Interviewer: The target is a flavin reductase family protein, with this sequence: MTTTSLQPVHQAATADAVGADAILRRTLRRHASGITVITVPGPAGFTATSFTSVSLDPALVSFCLGATASTAAAVRRAERFAVHLLGAENTDLARQFARSGIDRFEGVRYRREDDGLPVLTDAPAWLTARVVSLQRLGDHFLVVGQVDAGDVRQEAPGLVHHAGEFAEVSRLT

The starting binder is: GDYDFYSPFFQEDGARYQARFAKMEQRVIELHKKNPNMSAKDFVKLAKKEFSKPEDKELLDNVIDYLSYEYEPFEALLGM

A model of the two together, with the target as the first chain:
């Protein structure tokens, strides 16, 4: 706690208290994020906006998952995961893999690899990766994987999350 | 709705699920405090009997997994 007598506070202390989590949410609400669906054997899966590249050599990618997420146990056990880079026509898929208390795979087209890894066939691009690191950081796990396969099925405008809304990528004129 | 679309993290489960998780977490910890020397196998069996509603089955499994690495007495008991 820091005390000062130089400038009076015009608001109640609790109204003026801004935690780092509130700062993070406020500032990063301006950040546009691509929308992915992550799947693991189980089957289990979830919609993620934290997916990013980490390295080219070796080819590494990462995502974050809340420690209290319904899929956390399955992800902690997984040796491999799949990433589905969603396009603008996949908003229903993105919503379905974000809902709690339902069968997220109901009505979803996917193939299963030999180890049970589901790979969704309706996404315009996908990759699979072997887990090489899983670290607890604050209230999330950071998962790093080494890419072992992938493909781009079609070009489609990327599906984006921005300021609480789905959007699609378009060129600036 | 059940969605939380905050950046930088899309919350994978909405506020309703997270509230249920927190409540179940408290209930499991309280049950363990009443049975602190019970084996891991017996405690999991007790918890499943105590919280036996069908809608709680998956939630309880998730909470027990979470506590196996977040709650020191559980961690020691479950061999994490």
């Amino acid at each position: 706690m820091t005390t000062t007598s130089l400038q009076p506070v015009h608001q109640a202390a609790t109204a003026d208290a801004v935690g780092a989590d509130a700062i993070l949410r406020r500032t990063l609400r301006r950040h546009a994020s691509g929308i992915t669906v992550i799947t693991v054997p189980g089957p289990a899966g979830f919609t993620a906006t934290s997916f990013t590249s980490v390295s080219l050599d070796p080819a590494l990618v990462s995502f974050c998952l809340g420690a209290t997420a319904s899929t956390a146990a399955a992800v902690r056990r997984a040796e491999r995961f799949a990433v589905h880079l969603l396009g603008a026509e996949n908003t229903d898929l993105a919503r379905q893999f974000a809902r709690s208390g339902i069968d997220r795979f109901e009505g979803v087209r996917y193939r299963r690899e030999d180890d049970g890894l589901p790979v969704l066939t309706d996404a315009p691009a996908w990759l699979t990766a072997r887990v090489v690191s899983l670290q607890r950081l604050g209230d999330h796990f950071l998962v790093v994987g080494q890419v072992d396969a992938g493909d781009v099925r079609q070009e489609a405008p990327g599906l984006v999350h921005h300021a609480g809304e789905f959007a699609e990528v378009s060129r600036l004129t | 709705g059940d969605y939380d679309f905050y950046s930088p993290f899309f919350q994978e489960d909405g506020a309703r699920y997270q509230a249920r998780f927190a409540k179940m977490e408290q209930r499991v910890i309280e049950l363990h405090k009443k049975n602190p020397n019970m084996s891991a196998k017996d405690f999991v069996k007790l918890a499943k009997k105590e919280f036996s509603k069908p809608e709680d089955k998956e939630l309880l499994d998730n909470v027990i997994d979470y506590l196996s690495y977040e709650y020191e007495p559980f961690e020691a008991l479950l061999g994490m």

Designer: All structures and binding changes here are a computational model's predictions, not experimental observations.

Interviewer: What does F10→G/S52→P do to the binder?

Designer: Predicted binding is essentially unchanged, so the starting design remains the baseline. Loop residue F10 rests against target T47, T49 and A98 and makes a backbone hydrogen bond to T49. Glycine gives these up as the pose shifts, and the contacts don't explain why that costs so little. Binder position 52 has no lasting contact either way.

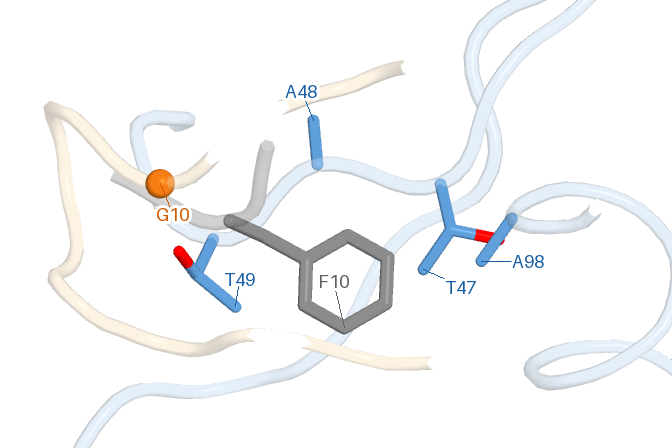
F10→G beside target T47, T49 and A98, with the old side chain gray, the new one orange and target residues blue. Throughout, dashed lines are the polar contacts of just the one model drawn; a bond that most other predictions lack is treated as absent in the text.

Interviewer: How about Y3→V/S7→W/Y17→S?

Designer: Predicted affinity falls. In the baseline, Y3 lies against target R95 and A98, Y17 in the first helix meets target S70 and S100, and S7 grazes target R25 and H161. The variant cannot be placed reliably. Losing the rings or adding tryptophan's bulk could be responsible.

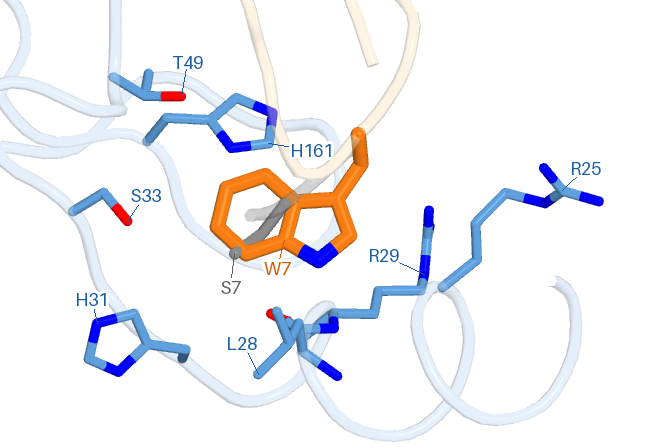
S7→W with target R25, L28, R29 and H161.

Interviewer: And F5→L/F10→G/P73→D?

Designer: It performs about as well in silico, and the baseline stays. Leucine preserves F5's contacts with target H161 and F166, while G10 keeps the backbone hydrogen bond to target T49. The pose shifts, and D73 in the binder's fourth helix reaches target L6 and Q7.

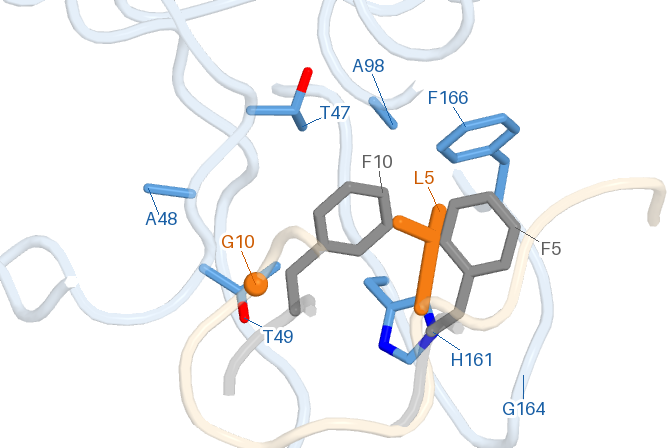
F10→G and F5→L with target T47, T49, H161 and F166.

Interviewer: What happens with F10→G/M80→L?

Designer: Predicted affinity holds roughly level, and neither swap is kept. G10 only brushes target T49, and the binder's terminal residue stays clear of the target. The ring at position 10 appears dispensable.

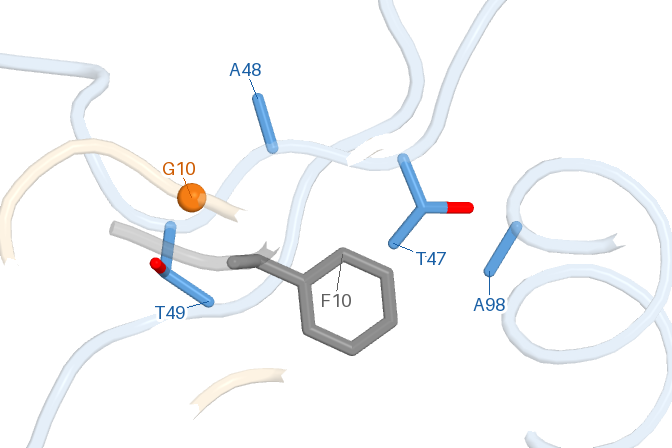
F10→G near target T47, A48, T49 and A98.

Interviewer: What about Y6→D alone?

Designer: Predicted binding is improved, and this becomes the baseline. The loop tyrosine only skims target R29 and H161, whereas aspartate forms a salt bridge with R29. A negative charge probably makes better use of that arginine than a loosely placed ring does. Binder F10 also gains contact with target H161.

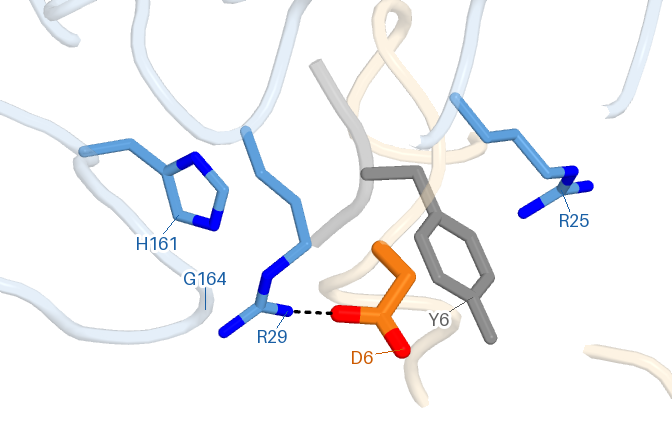
Y6→D with target R25, R29 and H161.

Interviewer: How does D65→F fare?

Designer: Predicted affinity falls sharply, so D65 stays. From the third helix, it touches target A73 and forms a salt bridge with target R76. Phenylalanine cannot supply that charge, and perhaps nothing compensates in this design, but there is no trustworthy pose to check.

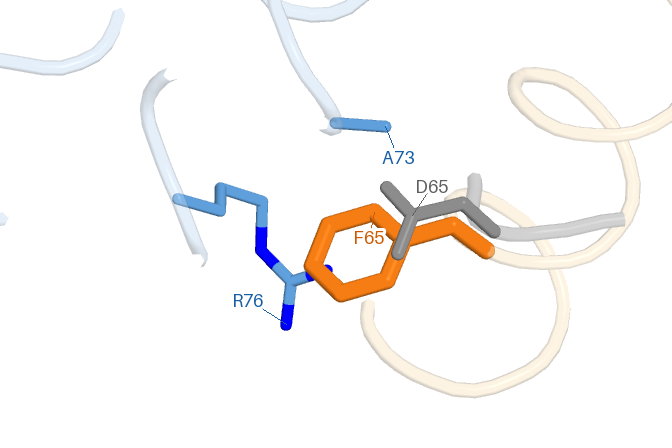
D65→F laid onto the earlier design's pose, beside target A73 and R76.

Interviewer: And F5→S/F9→Q?

Designer: That design is a poorer predicted binder. In the baseline's loop, F5 sits against target H161, G164 and F166, and F9 against target C64 and H140. Polar replacements plausibly sacrifice this packing, though the variant's placement is uncertain.

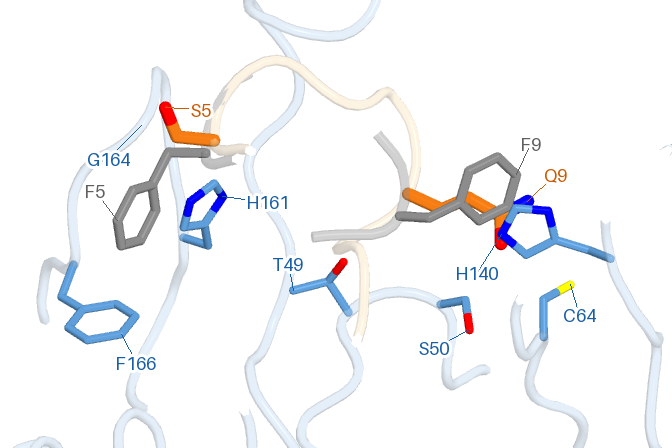
F5→S and F9→Q with target C64, H140, H161 and F166.

Interviewer: What does F9→Q do by itself?

Designer: It also underperforms in silico. Glutamine touches target S50 in place of C64 and H140. Binder D4 loses its salt bridge to target R25, and binder F5 and F10 lose some packing, suggesting that the ring at position 9 helps position the surrounding loop.

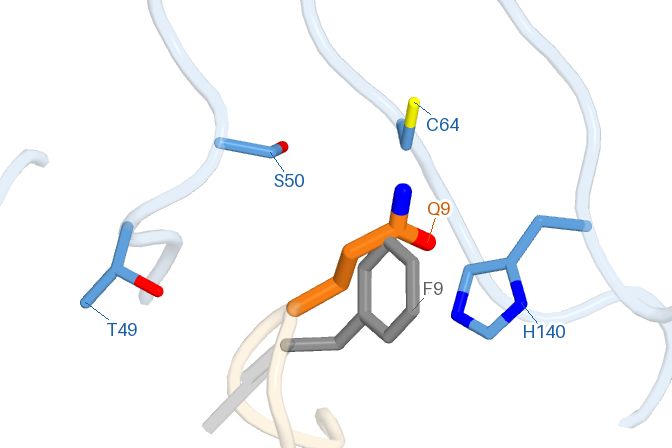
F9→Q among target T49, S50, C64 and H140.

Interviewer: What comes of Q11→F/D65→F/L78→R?

Designer: Predicted affinity rises greatly, and all three swaps enter the baseline. Loop residue Q11 has no stable contact, but F11 nestles against target I35, T47, T49 and A98, whose methyl groups suit a nonpolar ring. F65 trades the salt bridge for packing against target A72, R76 and F141, and R78 makes a backbone hydrogen bond to R76.

The pose shifts too. Binder E58 and D61 gain salt bridges to target R77, while binder P8 and F10 lose some contacts. Since D65→F alone is predicted to diminish binding, its effect seems to depend on its partners, and no single swap can take the credit.

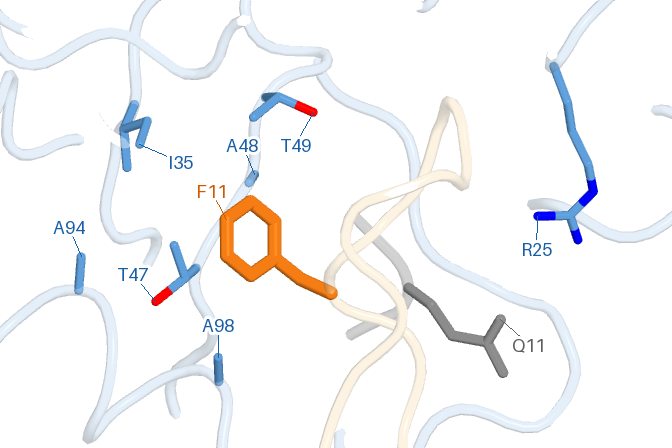
Q11→F with target I35, T47, T49 and A98.

Interviewer: How about Y3→F/F10→G?

Designer: The pair is predicted to boost binding and is carried forward. F3 keeps tyrosine's contact with target A98 and adds R99. G10 exchanges packing against target T49 and H161 for a backbone hydrogen bond to T49. Glycine may give the neighbouring F11 room, but the swaps' contributions can't be separated.

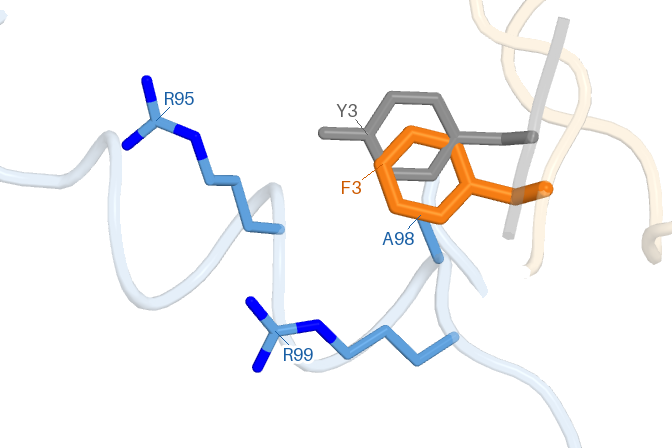
Y3→F beside target R95, A98 and R99.

Interviewer: And F11→Y/Y66→E/G79→E?

Designer: Predicted binding is greatly reduced. Y11 retains target T47 and A98 but loses I35 and F166, perhaps because its hydroxyl suits that nonpolar patch poorly. In the third helix, E66 gains a salt bridge to target R136 but loses tyrosine's contact with target A67. Binder position 79 has little contact before or after.

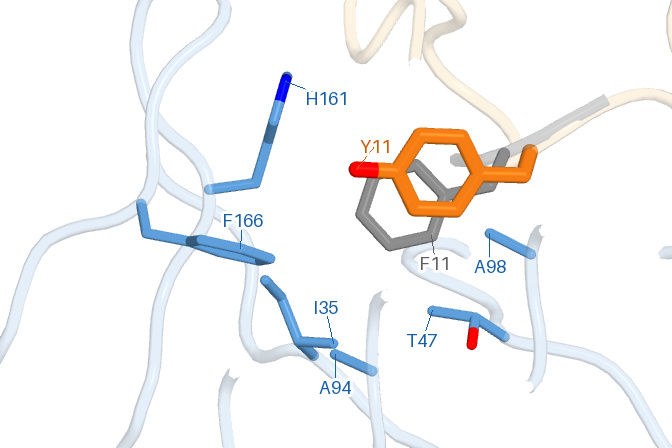
F11→Y among target I35, T47, A98 and F166.

Interviewer: What does F9→Y/Y66→F/Y69→K give?

Designer: A much poorer predicted binder, with no dependable pose. The swaps alter rings that all meet the target in the baseline: F9 at target C64 and H140, Y66 at target A67 and T68, and Y69 at target R136 and F141. Lysine might be repelled by R136, but the blame could lie with any of them.

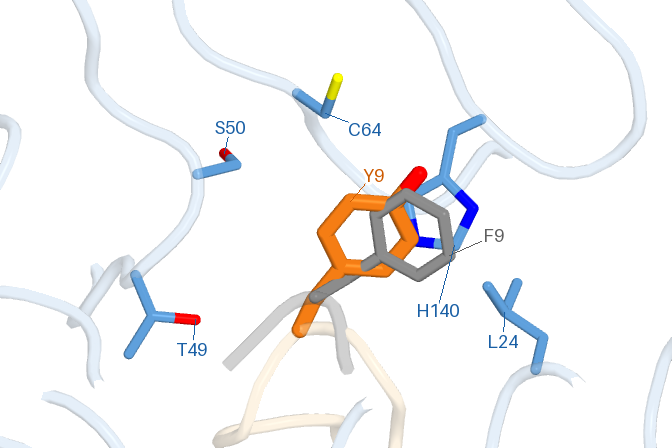
F9→Y with target L24, S50, C64 and H140.

Interviewer: What about F9→S?

Designer: Predicted affinity falls. Serine hydrogen-bonds to target H140 and, backbone to backbone, to T49, but the ring's packing is gone. Binder F5 loses target H161 and F166, and binder P8 moves from target L28 to H140. As with glutamine, a polar residue here seems to unsettle the loop.

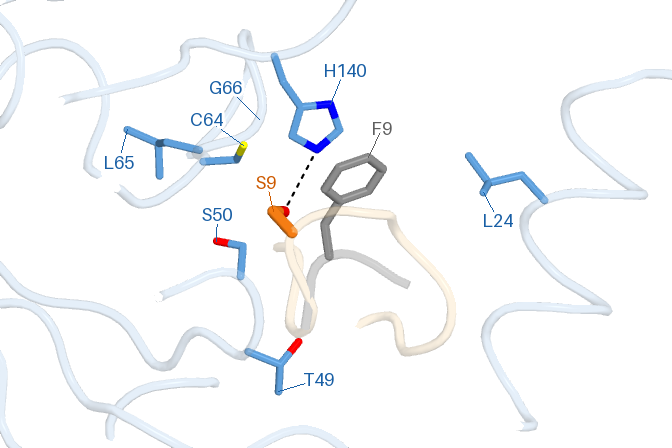
F9→S near target T49, C64 and H140.

Interviewer: How does E12→T/N62→L/E70→D compare?

Designer: It underperforms badly in silico, and its pose is unresolved. In the baseline, loop residue E12 hydrogen-bonds to target H140. From the third helix, N62 bonds to the backbone of target S70 and A73, and E70 pairs with target R136. Leucine's side chain cannot hydrogen-bond, and the shorter threonine and aspartate may not reach their partners.

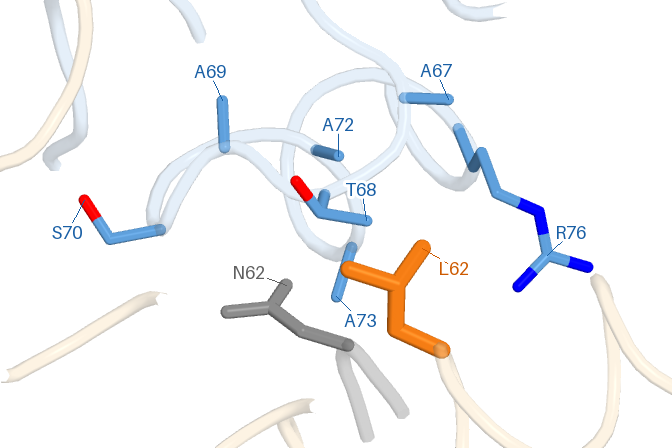
N62→L with target S70, A72 and A73.

Interviewer: And D2→L/F5→H/Y69→E?

Designer: Predicted binding is strongly reduced. H5 loses phenylalanine's hold around target H161 and F166, and binder position 2 moves from target R99 to R95. E69 forms a salt bridge with target R76 instead of packing against R136 and F141, while binder E58 loses target R77. The new charge pair apparently cannot offset the combined losses.

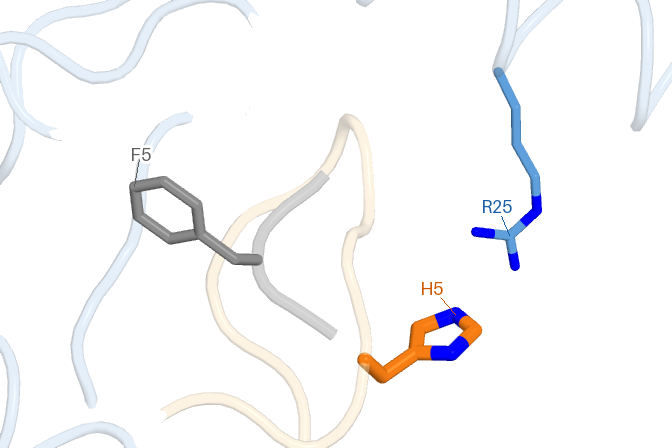
F5→H near target R25, with the old binder laid onto the new pose.

Interviewer: What happens with D13→Y?

Designer: It is predicted to diminish binding severely. Loop residue D13 hydrogen-bonds to target S70 and S100 and forms a salt bridge with target R104. Tyrosine replaces that network with packing against target A69. This polar site likely needs a compact, negatively charged side chain.

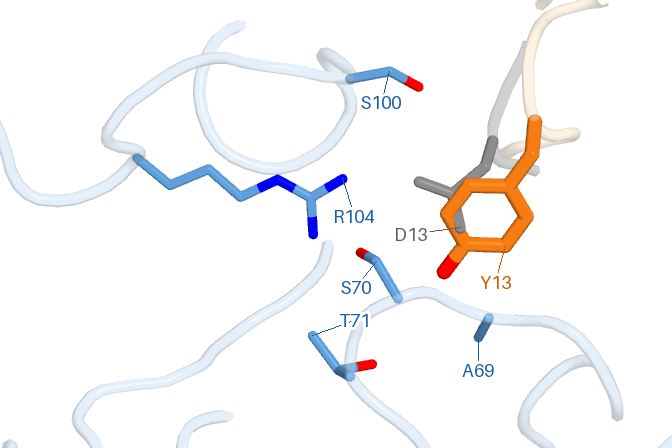
D13→Y among target A69, S70, S100 and R104.

Interviewer: Which design comes out best overall?

Designer: The one carrying Y3→F/Y6→D/F10→G/Q11→F/D65→F/L78→R, a far better predicted binder than the start, with a confidently modelled interface. Its sequence is: GDFDFDSPFGFEDGARYQARFAKMEQRVIELHKKNPNMSAKDFVKLAKKEFSKPEDKELLDNVIFYLSYEYEPFEALRGM

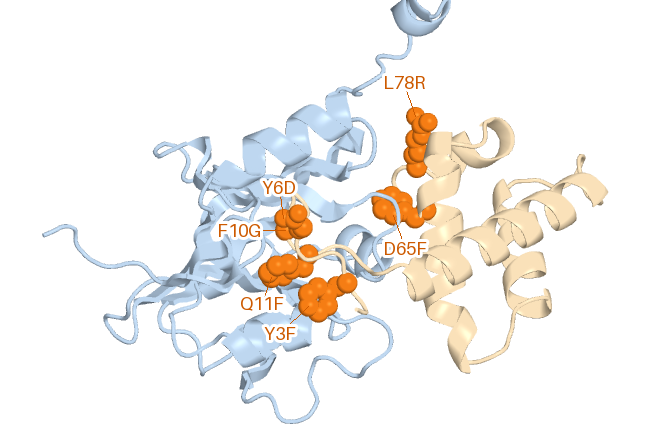
The whole final complex, with the target pale blue, the binder pale orange and side chains that differ from the start as orange spheres.

Interviewer: So what does this target want from a binder?

Designer: The predictions favor a loop that combines acids with nonpolar rings. Single swaps support aspartate at 6 for target R29, aspartate at 13 for target S70, S100 and R104, and phenylalanine at 9 for target C64 and H140. Combined swaps suggest phenylalanine at 11 for the patch around target I35, a large hydrophobic residue at 5 and a ring at 3, while glycine suffices at 10.

Along the third helix, again from combined swaps, they favor aromatics at 65, 66 and 69, a hydrogen-bonding asparagine at 62, and acids facing target R77 and R136. They argue against glutamine or serine at 9, a bulky ring at 13, trading the helix's tyrosines for charges, and introducing F65 without accompanying changes.